Scientist: The target is a transcriptional regulator from Planctomycetia: MALTREFIETIKDRADKSPAFRIGLLQEAATAFVTGEPELGRILLRDFVKCTIGFEKLANELGAKSPSVKRMLSAKGNPSSNNLAAIIDILQKQEGVTLDVVTQGKPKPKRSLEKV

The starting antibody Fv, numbered sequentially along each of its heavy (HC) and light (LC) chains, is: VH: QVQLVQSGAEVQKPGASVKVSCKASGYPRNLYEVNWVRQATGQGLEWMGWMLMFVDDTGYAQKFQGRVTLTRNTSISTAYMELTSLRSEDTAVYYCATGPLFPSLVPGPFEYWGQGTLVTVSS VL: DIQLTQSPSSLSASVGDSVTITCRASQGIKSFLAWYQQRPGKVPEVLIYAASNLQSGVPSRFSGSGSGTDFTLTISSLQPEDVATYYCQKYGGDVKTFGQGTRLEIK

Co-folded model of the target and the binder:
């Protein structure tokens, strides 16, 4: 308890001082979802929330209870796509950014249907 | 398992610059912080700065502000430390060291260290 | 910047002894203190983090205590392989700082 609180306060200090750190963390969370690593994505969102607006304010924005939002973003959480989308939308608006998905230049497998 | 491999020893003249690389393997994604620490022969450890790998964010020790620049190339998981306006007192072994940011984002000690890069500054 | 002062600067002890190294911070640093061992010719390795937590794989004869400004590393039942220089480090926040080091030799 006390050890965790001390360390969260230190990470919160970094987040308060660095918009790049906050935005980067949000980007990494979103990336985890689109790359098929949803547990990592939820954990990164949870940590982002702990270090920024907190679960009380996020839950209020969602019209939900704080324990429910904490549970959604736990390692074993299973938020609906609507809830997850709403959470990410709130957080990116709080940071004043819009997240865009880009593709990386990798060779793609050829698709036979492209010849039809 | 995390490993850090640094570039080889350098010999430089006063007034020149040096750039040391640190390639990391074993980290999932770029969720770690690279720190640079130097140690002159028979002397203590001296922290120089940190670089986040997943964003372009850095912090520098006041002693080195203006002379050290930390950069990264995330596609090859490599961090770089460049020290300019070299003097004889910059002769030291330069280490990269990392602590994890995941899963808790809790600041941690320097858990993994590179093998060190000897930089010699002599006329 | 916060300064860390280690004491003593060096010490000599026998196998089986218990030794204590202290680290004093110029300002409070809560529990954001680590201890490192650097054996001759080797890279530093972390022993203790968060003032008192033993790093995985480190023998239980190493222990750390303290908070705020005063910290202690204790090595009980000293072994020959414990010949090293020991460093404390403040690692919280944006600025990291090492103590000047303590050289331990075995008689």
């Amino acid at each position: 308890m006390a050890l965790t609180r001390e360390f969260i306060e230190t990470i919160k200090d970094r987040a308060d001082k660095s918009p790049a750190f906050r935005i980067g963390l949000l980007q990494e969370a979103a990336t985890a979802f689109v790359t098929g690593e949803p547990e990592l994505g939820r954990i990164l969102l949870r940590d982002f929330v702990k270090c920024t607006i907190g679960f009380e304010k996020l839950a209020n924005e969602l019209g939900a209870k704080s324990p429910s939002v904490k549970r959604m973003l736990s390692a074993k959480g299973n938020p609906s796509s609507n809830n997850l989308a709403a959470i990410i939308d709130i957080l990116q608006k709080q940071e004043g950014v819009t997240l865009d998905v880009v593709t990386q230049g990798k060779p793609k497998p050829k698709r036979s249907l492209e010849k039809v | 398992q995390v490993q850090l491999v640094q570039s080889g020893a350098e010999v430089q003249k006063p007034g020149a610059s040096v750039k040391v690389s640190c390639k990391a393997s074993g980290y999932p994604r770029n969720l770690y912080e690279v720190n640079w620490v130097r140690q002159a022969t028979g002397q203590g450890l001296e922290w120089m700065g940190w670089m986040l790998m997943f964003v372009d964010d850095t912090g520098y020790a006041q002693k080195f502000q203006g002379r050290v620049t930390l950069t990264r190339n995330t596609s090859i998981s490599t961090a770089y430390m460049e020290l300019t306006s070299l003097r004889s007192e910059d002769t030291a072994v330069y280490y990269c060291a990392t602590g994890p940011l995941f899963p808790s984002l809790v600041p941690g000690p320097f858990e993994y260290w590179g093998q060190g890069t000897l930089v010699t500054v002599s006329s | 910047d916060i300064q860390l002062t280690q004491s003593p600067s060096s010490l000599s002890a026998s196998v089986g002894d218990s030794v204590t190294i202290t680290c004093r911070a110029s300002q409070g640093i809560k529990s954001f203190l680590a201890w490192y061992q650097q054996r001759p010719g080797k890279v530093p390795e972390v022993l203790i983090y968060a003032a008192s937590n033993l790093q995985s794989g480190v023998p239980s004869r190493f222990s750390g205590s303290g908070s705020g400004t005063d910290f202690t590393l204790t090595i009980s039942s000293l072994q020959p392989e414990d010949v090293a220089t020991y460093y404390c480090q403040k690692y919280g926040g944006d600025v990291k700082t090492f103590g000047q080091g303590t050289r331990l030799e075995i008689k």

Colleague: Every structure and binding outcome here comes from computation rather than experiment.

Scientist: How does HC L52Y/F102M stack up against the start?

Colleague: Behind it in predicted binding, so the start remains the running best. Neither design has a reliable pose, so contacts can't explain the difference.

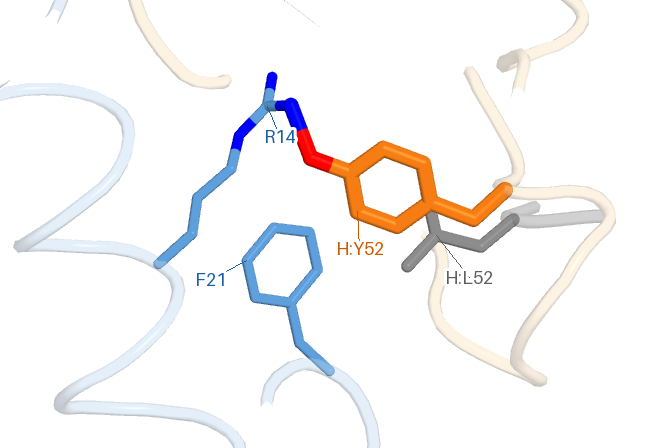
HC L52Y with target R14 and F21, showing the old side chain in gray, the new in orange and target residues in blue. Dashes in these pictures mark polar contacts in a single prediction; the text counts only contacts that most of the models share.

Scientist: Were the binder to carry HC D57E/G99Q/S104D, how would it fare?

Colleague: Far better, by prediction, making it the running best. A credible pose emerges: HC E57 hydrogen-bonds to target S18, while HC D104 forms a salt bridge with target R46 and a backbone hydrogen bond to target D47, despite their like charges. HC Q99 makes no lasting contact. The polar pairings may anchor the loops, but no change is isolated.

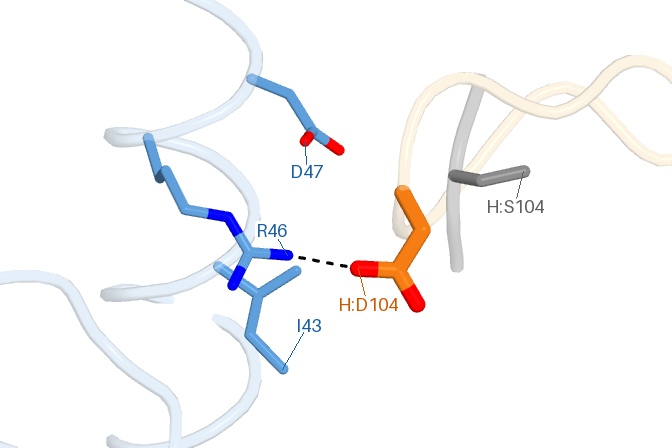
HC S104D with target I43, R46 and D47.

Scientist: Evaluate the effect of HC R29L/F102R on affinity.

Colleague: Predicted affinity falls sharply, and the pose becomes uncertain. HC R29 pairs with target E28 and E37, which leucine can't do. HC F102 lies against target I11, F21, L25 and L44, a greasy patch where burying a charge is probably costly.

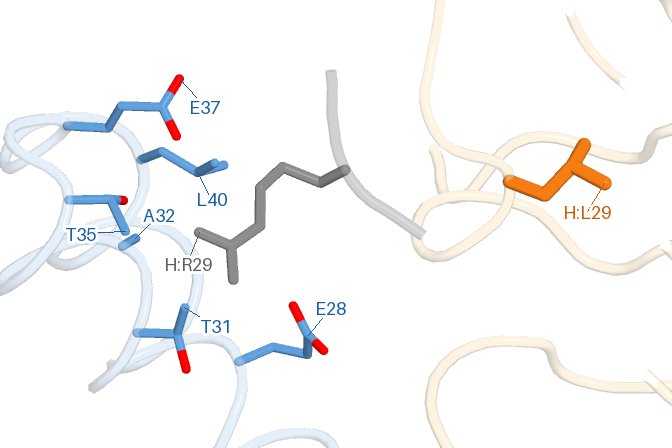
HC R29L, overlaid on the earlier pose, with target E28, T31, E37 and L40.

Scientist: How does LC G28Y/F32Y compare with the running best?

Colleague: Ahead in the prediction, so both changes stay. LC Y28 reaches target M1, which glycine doesn't. LC F32 touches target E6, F7 and T10, whereas tyrosine keeps only F7. The pose shifts, bringing HC L101 onto target F7 but breaking HC R29's bridge to target E28, so the gain may reflect the overall fit.

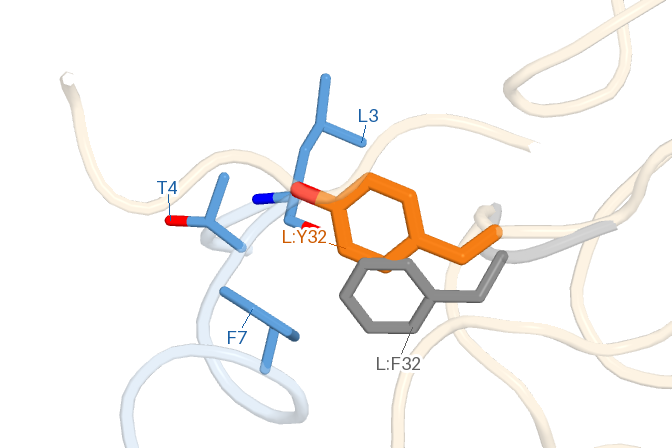
LC F32Y with target L3, T4 and F7, the old binder overlaid on the new pose.

Scientist: How would the binder fare with HC L105T and LC Y28L?

Colleague: It's expected to bind far worse. HC L105 nestles among target I8, I11, D47, K50 and C51, and the smaller, polar threonine holds none of them. LC L28 also lets go of target M1. Either loss of packing could matter.

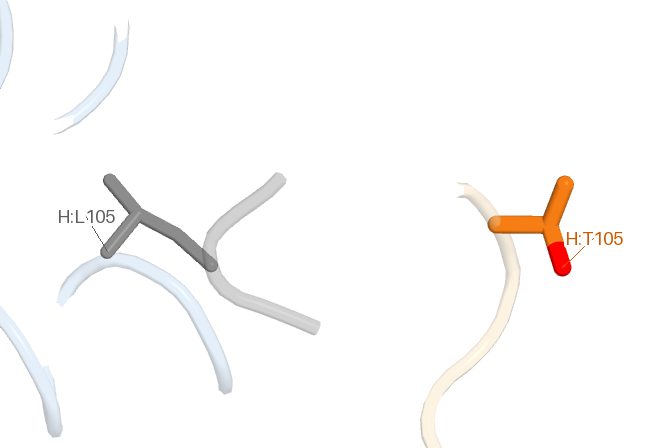
HC L105T, the old binder overlaid on the new pose, with no target residue in range.

Scientist: What does HC V55L/D56P do to affinity?

Colleague: Computed affinity drops steeply. HC V55 touches target F21, and leucine adds target A20, while HC 56 has no stable contact either way. But the pose moves, and HC F102 leaves target F21. Extra bulk or proline's rigid backbone may reshape CDR-H2.

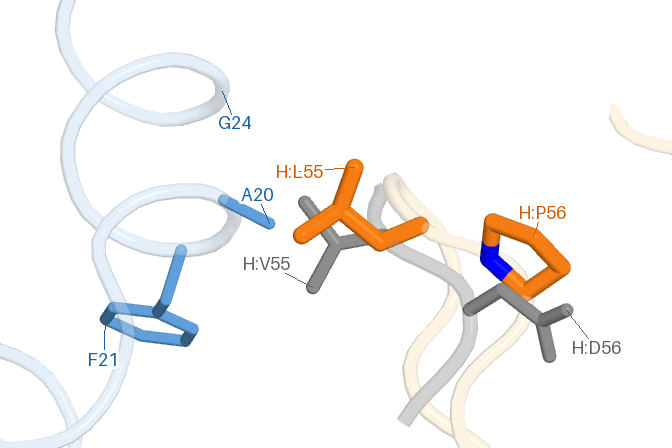
HC V55L/D56P with target A20, F21 and G24.

Scientist: Where does HC F110G with LC K30S stand?

Colleague: Roughly level in predicted binding, so the running best holds. Serine gives up LC K30's contact with target E6, and HC 110 stays off the target. In the shifted pose, HC L52 replaces HC W50 against target R14, and HC L101 replaces HC V55 against target F21. These trades may cancel.

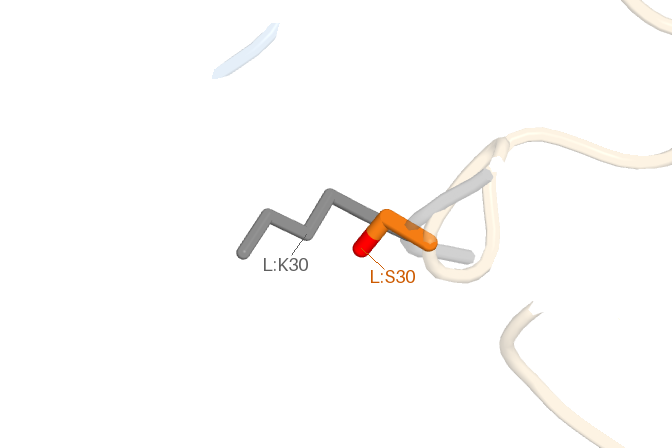
LC K30S, the old binder overlaid on the new pose, with no target residue in range.

Scientist: And were it to carry HC V55L with LC K30S?

Colleague: Far worse, the prediction says. The original residues touch target F21 and E6 respectively, but this design has no trustworthy pose to compare. Both designs containing HC V55L fall well behind, which casts suspicion on it without isolating it.

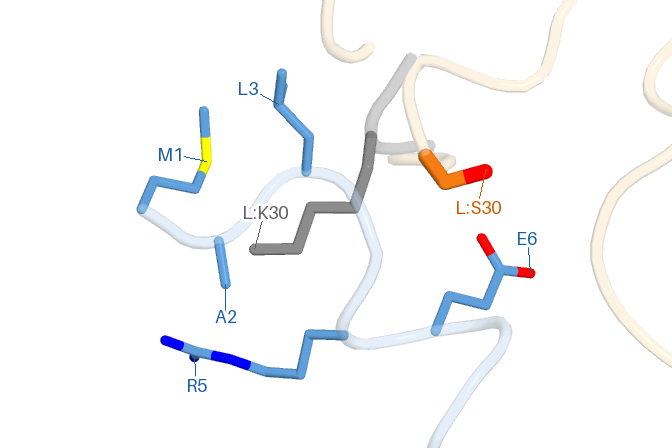
LC K30S, overlaid on the earlier pose, with target M1, A2, L3, R5 and E6.

Scientist: Evaluate HC F110G with LC N53T/Y91F.

Colleague: Predicted affinity increases, giving a new running best. All three positions previously lacked stable contacts. Now LC T53 meets target T4, LC F91 rests on target T10, and HC G110 grazes target M1. The pose shifts, and HC R29 regains its bridge to target E28. Shedding a ring and a hydroxyl may let the binder settle differently.

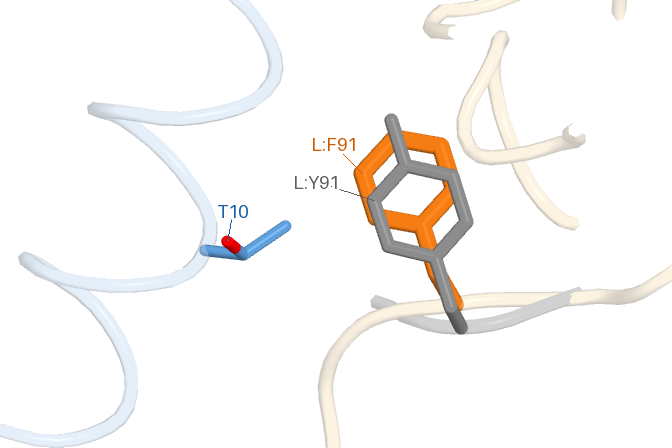
LC Y91F with target T10, the old binder overlaid on the new pose.

Scientist: How does HC L31E/L101F with LC Y32A stack up?

Colleague: Far behind as modelled, with no dependable pose. HC L31 sits against target E28 and L44, where glutamate would plausibly be repelled. Phenylalanine may crowd HC L101's spot on target F21. Alanine removes the side chain that covers target E6 and T10 and hydrogen-bonds to target E9.

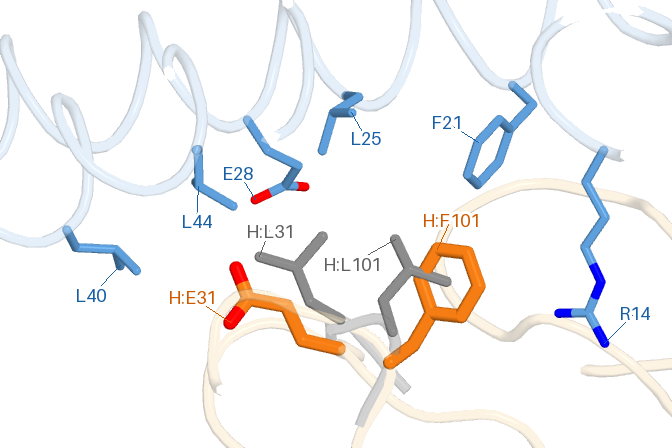
HC L31E/L101F with target R14, F21, E28 and L44.

Scientist: How would it do with HC G108N/G110F?

Colleague: Much worse in expected binding. Both glycines merely brush target M1, and neither replacement holds a contact. The pose moves, separating HC L52 from target R14 and HC L101 from target F21. That suggests an indirect effect through CDR-H3's shape.

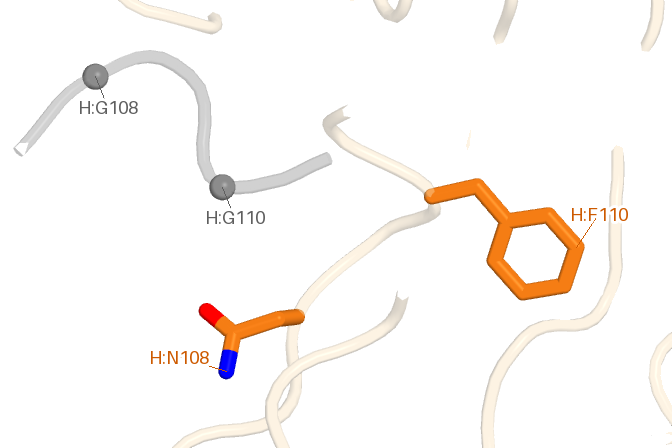
HC G108N/G110F, the old binder overlaid on the new pose, with no target residue in range.

Scientist: What is the effect of HC L31V with LC A50R/F91Y?

Colleague: A large decrease in computed affinity. HC 31 still touches target E28 and L44, and LC 50 still touches target E6. However, LC 91 loses target T10, and LC Y32 loses its hydrogen bond to target E9. The light chain may fit that helix less snugly.

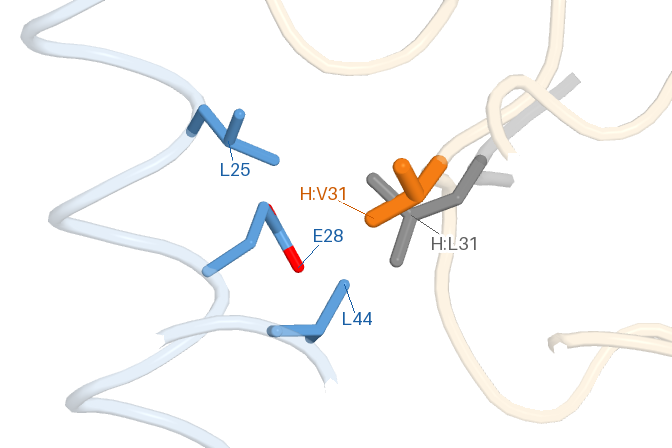
HC L31V with target L25, E28 and L44.

Scientist: How does LC Y32E/G92Q compare?

Colleague: Its predicted binding trails by a wide margin. LC E32 keeps none of tyrosine's contacts with target E6, E9 and T10, and LC Q92 loses glycine's faint touch on target T10 as the pose shifts. This acidic stretch probably repels another carboxylate.

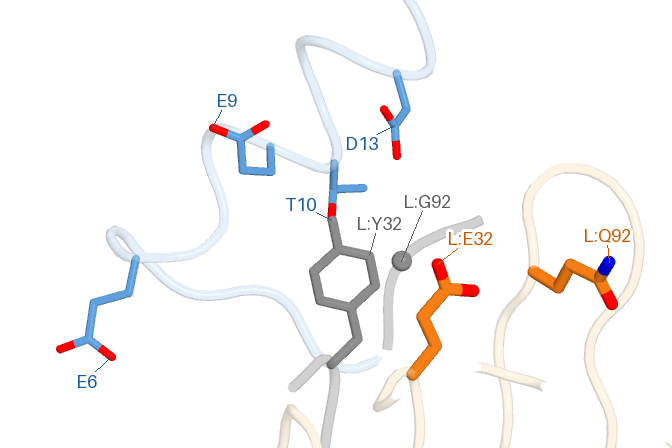
LC Y32E/G92Q with target E6, E9, T10 and D13.

Scientist: Suppose it carried HC E57D/D104Y and LC Y32H?

Colleague: It's predicted to be about on par, so the running best stays. HC D57 preserves the hydrogen bond to target S18, and LC H32 the one to target E9. HC Y104 trades the salt bridge with target R46 for packing against target L3, I43 and D47, plus a hydrogen bond to D47. Those gains, with relief from like-charge repulsion, may compensate.

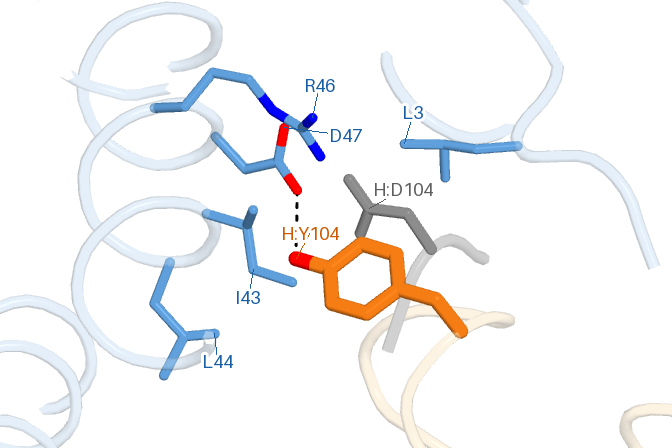
HC D104Y with target L3, I43, R46 and D47.

Scientist: Evaluate HC P100I/P103M with LC A50R.

Colleague: Modelled affinity decreases greatly. HC 100 skims target F7 either way, while HC 103 keeps target F7 but loses target L3. LC R50 adds hydrogen bonds to target T10 and the backbone of target E6, yet HC F102 loses target C51. Removing prolines may loosen CDR-H3, though LC A50R also appears in another large loss.

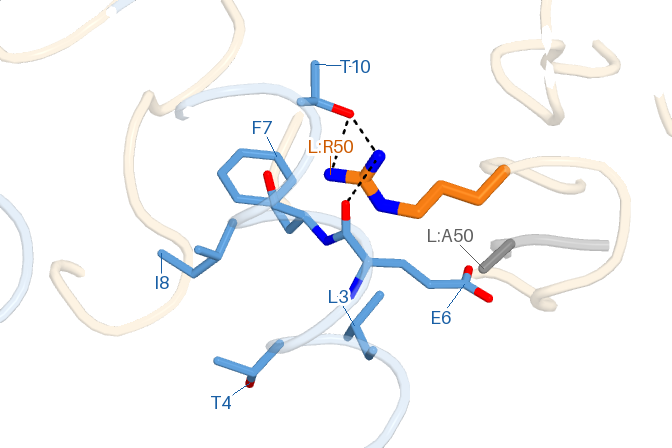
LC A50R with target L3, E6, F7 and T10.

Scientist: Which design is best overall?

Colleague: The one carrying HC D57E/G99Q/S104D/F110G and LC G28Y/F32Y/N53T/Y91F, predicted to bind far better than the start: VH: QVQLVQSGAEVQKPGASVKVSCKASGYPRNLYEVNWVRQATGQGLEWMGWMLMFVDETGYAQKFQGRVTLTRNTSISTAYMELTSLRSEDTAVYYCATQPLFPDLVPGPGEYWGQGTLVTVSS VL: DIQLTQSPSSLSASVGDSVTITCRASQYIKSYLAWYQQRPGKVPEVLIYAASTLQSGVPSRFSGSGSGTDFTLTISSLQPEDVATYYCQKFGGDVKTFGQGTRLEIK

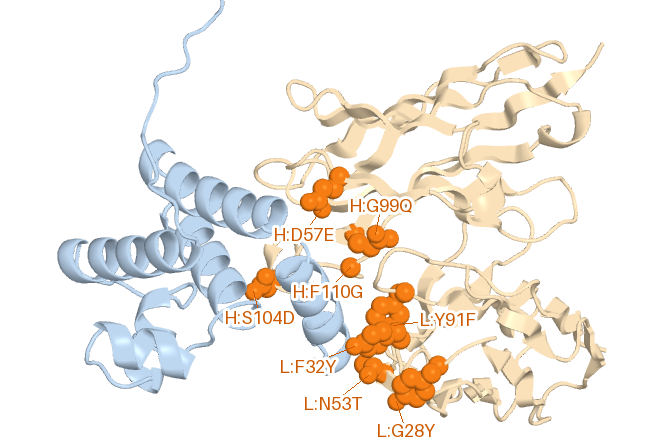
The final complex, with the target pale blue, the binder pale orange and side chains that differ from the start as orange spheres.

Scientist: What does this target want from a binder?

Colleague: The predictions favor a hydrophobic center: HC F54 and L101 on target F21, HC F102 among target I11, L25 and C51, and HC P103 on target L3 and F7. Around it they favor complementary charges, with HC R29 facing target E28 and E37, and HC E33 facing target R14. HC 57 can hydrogen-bond to target S18 with either acid, and HC 104 appears to accept aspartate or tyrosine.

Along the target's first helix, they favor a hydrogen-bonding ring, tyrosine or histidine, at LC 32 and phenylalanine at LC 91, with LC T53 on nearby target T4.

They disfavor designs that put charge at HC 31 or 102, an acid at LC 32 or arginine at LC 50, or that enlarge HC 55, shrink HC L105, or replace CDR-H3's P100 and P103 or G108 and G110. Because the changes come in groups, each single-position preference remains an inference.